The target was a sulfurtransferase from Buchnera aphidicola, or possibly one domain of it. Its binding site combined a helical surface, an adjoining loop and the tail at the end of the chain.

Target sequence: MKKWNKKFAQSIANKLKINLNTNHWNIIFCMRDFYKKYNITPSTRMLLTYMKKKNIFLTSQDLFILFPKGFMKYASQISGLPANSNCF

Starting minibinder, 74 residues: SDEEYDRGIRQLEHLIRVLEEETGDRPAFAELRRILRRLQRLRGGDSRVIRRFLRRARRLLEQWFARQGERESQ

Predicted structure:
């Protein structure tokens, strides 16, 4: 498996035509922290709750604005995390 | 596939274990543990029954995470 870094994430984001800003990076790193801890890619609700614990107060609307047309799909790709299966 | 099922079961077990350790509250996750055991026994079984237990487990987890967020917001 290729090592994940910010350059890899930027490369994926460029292919998806998403310009990464500070809010995007906060989300990406929180998703990766969550996965490291729980060994599962967080759902939108799990992620929002986890980000609040980190004093990052984004809404579901903010996530859809930041990652149009498929927040969890694109955010997990940029974060280098597996898509959730129907088992979770 | 059976491999995906086995991986999902391992993921669920790991998540429950981490939550129990983090909270120190094994009774809070007893229902999730019961669902995990049923899913282990149901391997290769009726997909409708398996999906019902998986949905229940997902709902319990999302409710738990949502409750934690509400507590910290208050």
């Amino acid at each position: 498996m290729k090592k994940w870094n910010k350059k890899f994430a930027q490369s994926i984001a460029n292919k998806l035509k998403i310009n990464l800003n500070t809010n995007h990076w906060n989300i990406i790193f929180c998703m990766r922290d969550f996965y490291k801890k729980y060994n599962i890619t967080p759902s939108t609700r799990m992620l929002l709750t986890y980000m609040k614990k980190k004093n990052i107060f984004l809404t579901s609307q903010d996530l859809f604005i930041l990652f149009p047309k498929g927040f969890m799909k694109y955010a997990s790709q940029i974060s280098g995390l597996p898509a959730n299966s129907n088992c979770f | 596939s059976d491999e995906e099922y086995d991986r999902g079961i391992r993921q669920l077990e790991h998540l429950i274990r981490v939550l129990e350790e983090e909270t120190g509250d094994r009774p809070a996750f007893a229902e999730l543990r019961r669902i995990l055991r049923r899913l282990q026994r149901l391997r290769g079984g009726d997909s409708r029954v398996i999906r019902r237990f998986l949905r229940r487990a997902r709902r319990l987890l999302e409710q738990w995470f949502a409750r934690q967020g509400e507590r910290e917001s208050q």

At the start, the binder's first helix lay against target Y38 and reached target F88. Its third helix met target C87 and F88 through L54 and R58, and target F34, Y38 and M46 through F65. Each step applied one or more swaps to the current lead, the best design up to that point. All structures and binding effects here were computed, and only experiments could confirm them.

## Step 1: E72Y

Predicted affinity increased with E72Y, which became the current lead. In the binder loop after the third helix, the glutamate had only grazed target K53, whereas the tyrosine rested against T49, K52 and K53. Its ring probably offered a better surface to the lysines' hydrocarbon stems. Binder L15 also gained contact with target F88.

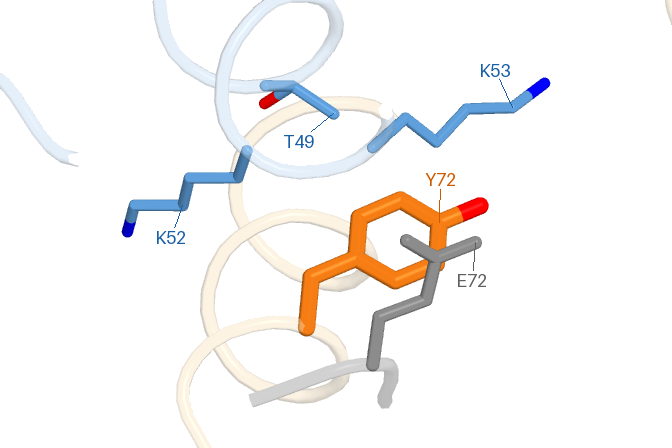
E72Y beside target T49, K52 and K53, with the old side chain gray, the new one orange and target residues blue. These views use one predicted model apiece and draw its polar contacts as dashes; the description keeps to bonds found in a majority of the models.

## Step 2: L54E and F65T

Together, L54E and F65T sharply decreased predicted affinity. On the third helix, L54 had touched target C87, and F65 had covered target F34, M46 and T49. The variant could not be placed reliably. Both swaps made nonpolar contact positions more polar, so either could have been responsible.

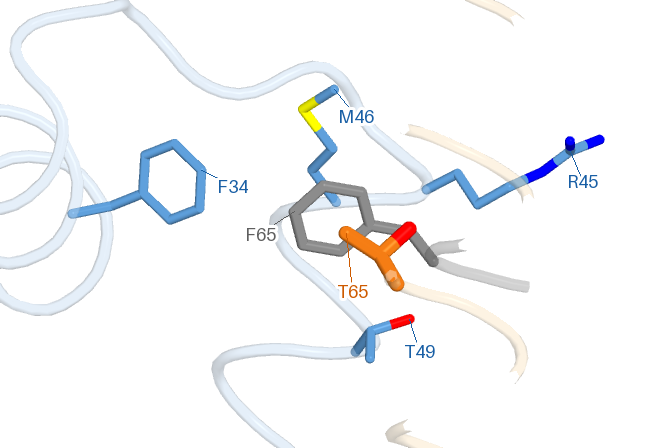
F65T with target F34, R45, M46 and T49.

## Step 3: Q11F and F65T

Pairing Q11F with F65T also brought a large decrease in predicted affinity, with no dependable binding arrangement. In the first helix, Q11 had touched target I40 and hydrogen-bonded to the backbone of target N39, a bond phenylalanine's side chain cannot make. The recurrence of F65T cast suspicion on it without isolating its effect.

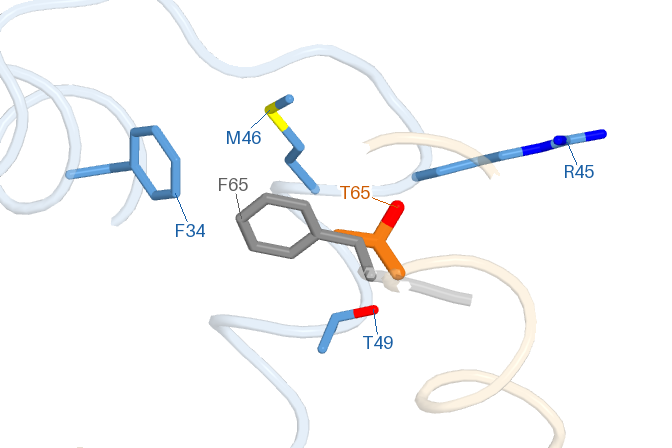
F65T near target F34, R45, M46 and T49.

## Step 4: L15A, F65K and G69A

Predicted affinity decreased steeply with L15A, F65K and G69A, and the binder's placement was uncertain. L15 had contacted target Y38 and F88, while G69 had just brushed target T49 and K52. Shortening the leucine, bringing a charge toward target F34 and M46, or adding a methyl at binder position 69 could each have contributed.

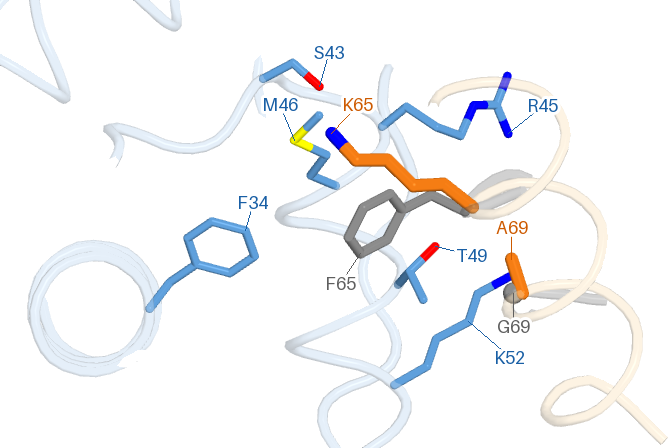
F65K and G69A laid onto the current lead's pose, with target F34, M46, T49 and K52.

## Step 5: L15I and E62D

L15I with E62D greatly increased predicted affinity, and both were carried forward. I15 kept the first helix against target Y38 but traded target F88 for I40. On the third helix, the shorter D62 preserved the hydrogen bond to target S43. Binder Q11 gained contact with target F88, and binder F65 with target Y38. The helices may have seated more snugly, though neither swap could be credited alone.

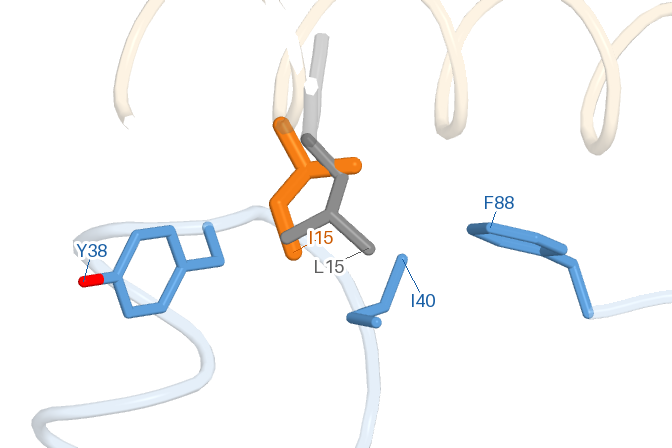
L15I among target Y38, I40 and F88.

## Step 6: F65V and Y72F

A large decrease in predicted affinity followed F65V and Y72F. V65 still touched target F34, M46 and T49 and added Y50, but lost Y38 and its backbone hydrogen bond to T49. F72 made no lasting contact. The binder shifted, and its Q11 left target N39 and I40 for S85 and C87. Valine may have been too small to anchor the helix, although losing the tyrosine hydroxyl could also have mattered.

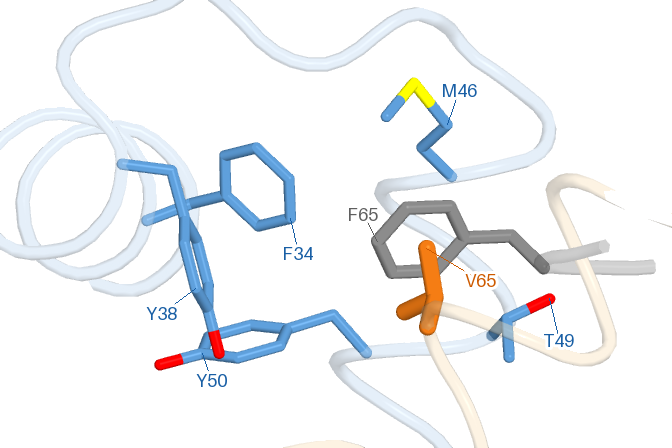
F65V with target F34, Y38, M46, T49 and Y50.

## Step 7: D2Q, Y5N and R58W

The combination of D2Q, Y5N and R58W increased predicted affinity and became the current lead. R58 had touched target F88 and hydrogen-bonded to the backbones of target T41 and F88. Tryptophan gave up those bonds but spread across target I40, M46, N84, N86, C87 and F88. Binder I15, R51 and R55 also gained contacts with the tail.

Binder position 2 had no stable contact before or after, and Y5N removed one with target C87. That made the broad indole ring the likeliest source of the gain.

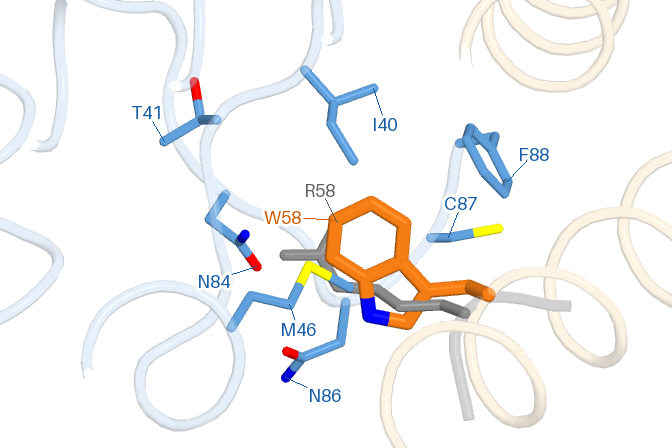
R58W among target I40, T41, M46, N84, N86, C87 and F88.

## Step 8: Q11W and V18F

With Q11W and V18F, predicted affinity decreased sharply, and no trustworthy pose emerged. Q11 had linked target N39, I40 and F88, while V18 had sat against target K37 and Y38. The larger rings may have crowded this face of the first helix, besides sacrificing the glutamine's hydrogen bond.

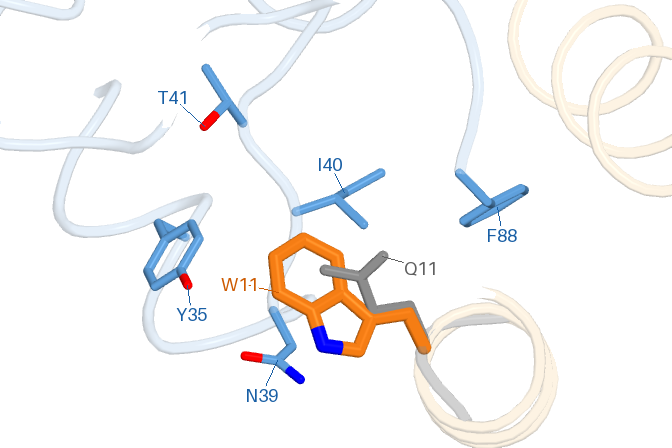
Q11W overlaid on the current lead's pose, near target N39, I40 and F88.

## Step 9: W58F

On its own, W58F decreased predicted affinity. Phenylalanine retained target I40 and F88 but no longer reached M46, N84, N86 or C87. Binder Q11, L12 and I15 also lost target F88. This isolated tryptophan's advantage over a smaller aromatic, and suggested that its reach helped hold the tail against both binder helices.

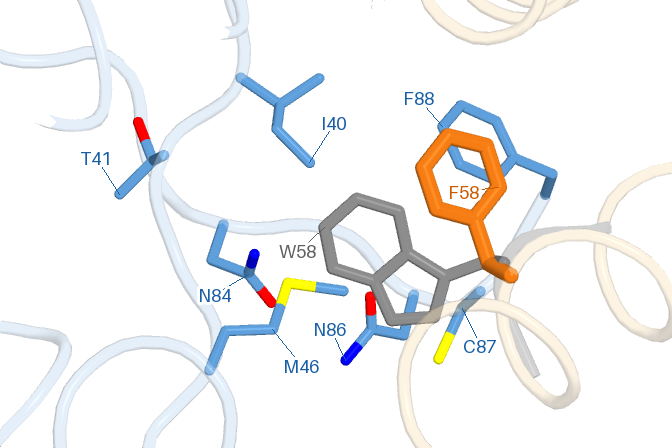
W58F with target I40, M46, N84, N86, C87 and F88.

## Step 10: W58F and F65K

Combining W58F with F65K greatly decreased predicted affinity and left the pose unresolved. Because this fared worse than W58F alone, the extra cost pointed to F65K. Presumably a charged amine was poorly suited to the nonpolar patch of target F34, Y38 and M46.

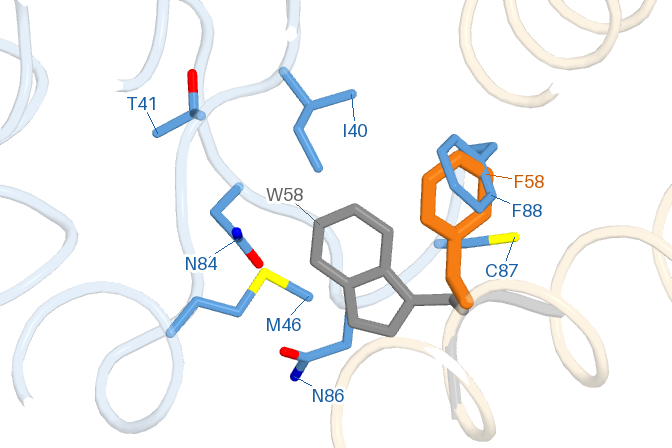
W58F placed on the current lead's pose, with target I40, M46, C87 and F88.

## Step 11: F65W

The single swap F65W produced a large decrease in predicted affinity. Local contacts did not explain it: tryptophan still met target F34, Y38, M46 and T49 and kept the backbone hydrogen bond. Farther away, binder Q11, L12 and I15 lost target F88, so the bigger ring may have disturbed the wider fit.

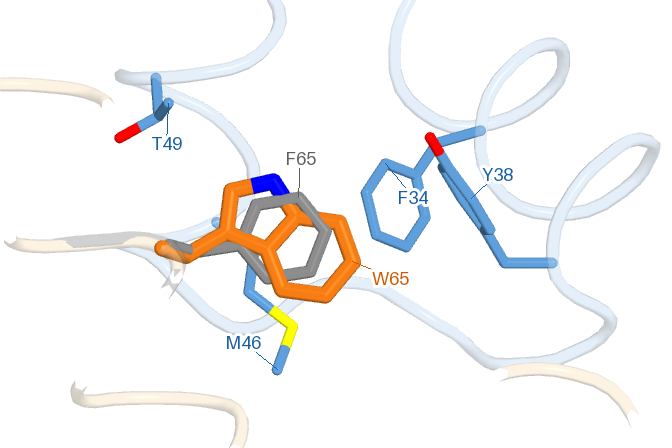
F65W beside target F34, Y38, M46 and T49.

## Step 12: G8W

Predicted affinity decreased steeply with G8W. The first-helix glycine had scarcely reached target F88. Tryptophan contacted it directly, as did binder R55, but binder Q11, L12 and I15 all lost it. The added bulk seemed to displace F88 from its seat.

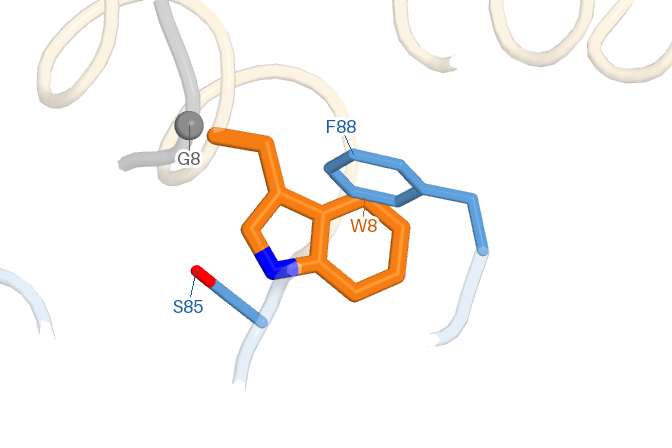
G8W with target S85 and F88.

## Step 13: G8M and W58V

G8M and W58V together decreased predicted affinity. Both new side chains touched target C87 and F88, but valine lacked tryptophan's reach to target I40, M46, N84 and N86. Binder I15, R51 and A57 also lost their interactions with F88. Methionine apparently could not make up for the missing ring.

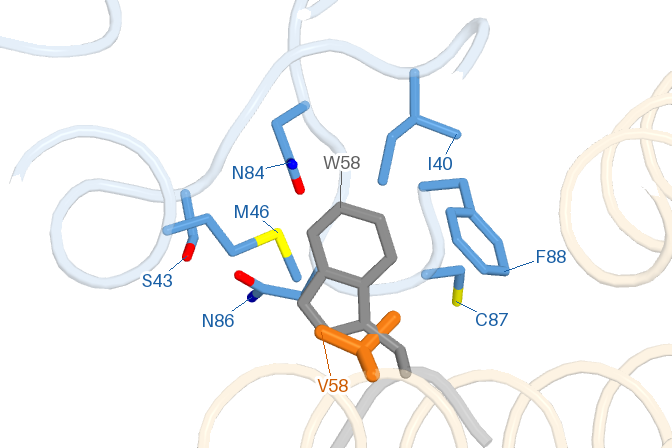
W58V among target I40, M46, N84, N86, C87 and F88.

## Step 14: Q11Y, L12M and R55V

The swaps Q11Y, L12M and R55V led to a sharp decrease in predicted affinity. Y11 kept target I40 but lost F88 and the hydrogen bond to N39. M12 no longer held target F88, while V55 touched it in place of C87. Binder I15, R51 and A57 lost F88 too, suggesting a disturbed grip on the tail that could not be assigned to one swap.

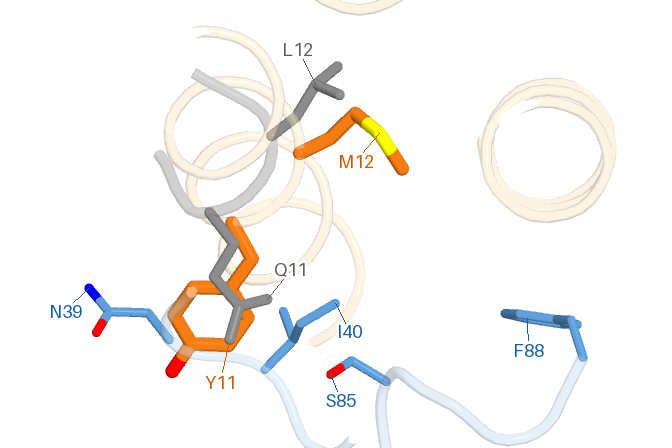
Q11Y and L12M near target N39, I40, S85 and F88.

## Step 15: H14E, W58F and F65K

Predicted affinity decreased greatly with H14E, W58F and F65K, and the complex could not be modelled with confidence. In the first helix, H14 had hydrogen-bonded to the backbone of target K37 and leaned on Y38 and N39. The other two swaps had already fared badly together, so glutamate's own effect remained unknown.

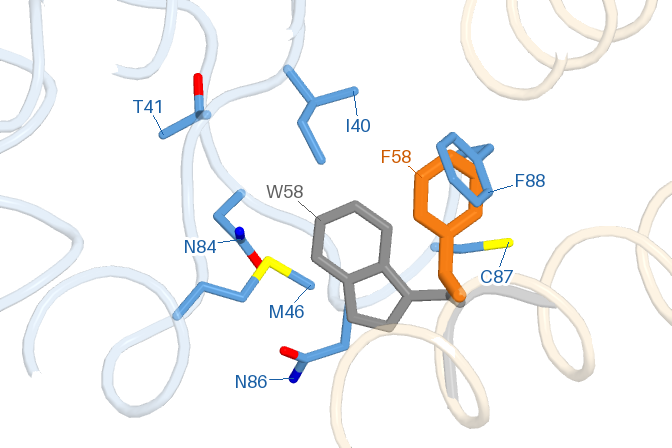
W58F superimposed on the current lead's pose, beside target I40, M46, C87 and F88.

## Step 16: F65W and Q68E

F65W with Q68E strongly decreased predicted affinity. W65 kept phenylalanine's partners and added target Y50, and E68 firmed up a marginal third-helix contact with target T49. As with F65W alone, however, binder Q11, L12 and I15 lost target F88, which may have outweighed the local gains.

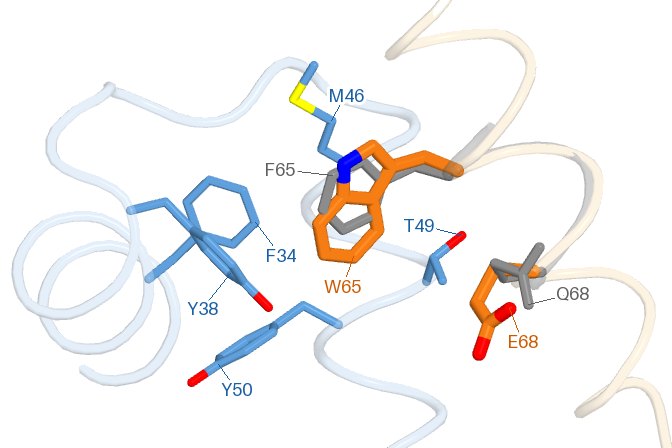
F65W and Q68E with target F34, Y38, M46, T49 and Y50.

## What the predictions favored

The best design came from step 7 and carried D2Q, Y5N, L15I, R58W, E62D and E72Y. Its interface was confidently modelled, and its predicted affinity was far above that of the start.

Final sequence: SQEENDRGIRQLEHIIRVLEEETGDRPAFAELRRILRRLQRLRGGDSRVIRRFLRRAWRLLDQWFARQGERYSQ

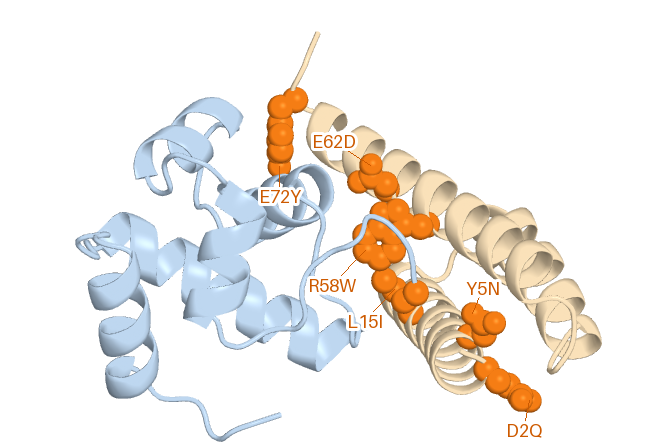
The final complex, with the target pale blue, the binder pale orange and side chains that differ from the start as orange spheres.

On the binder's third helix, the predictions favored aromatic anchors of particular sizes: tryptophan at 58, spanning target I40, M46 and the tail, and phenylalanine at 65, against target F34, Y38, M46 and T49. Between them, D62 hydrogen-bonded to target S43 and formed a salt bridge with target R45. Tyrosine at binder position 72 helped when introduced, although it was not among the final model's steady contacts.

On the first helix, the favored design kept aliphatic L12, I15, V18 and L19 along target Y38, I40 and F88. Polar Q11 and H14 bonded to the target's backbone, and E22 paired with target K37.

The predictions argued against shrinking binder W58, replacing F65 with anything tried, or adding bulky rings at positions 8, 11 and 18, though the last two were changed only in combinations. They favored keeping target F88 nestled between both binder helices over gaining new contacts at its expense.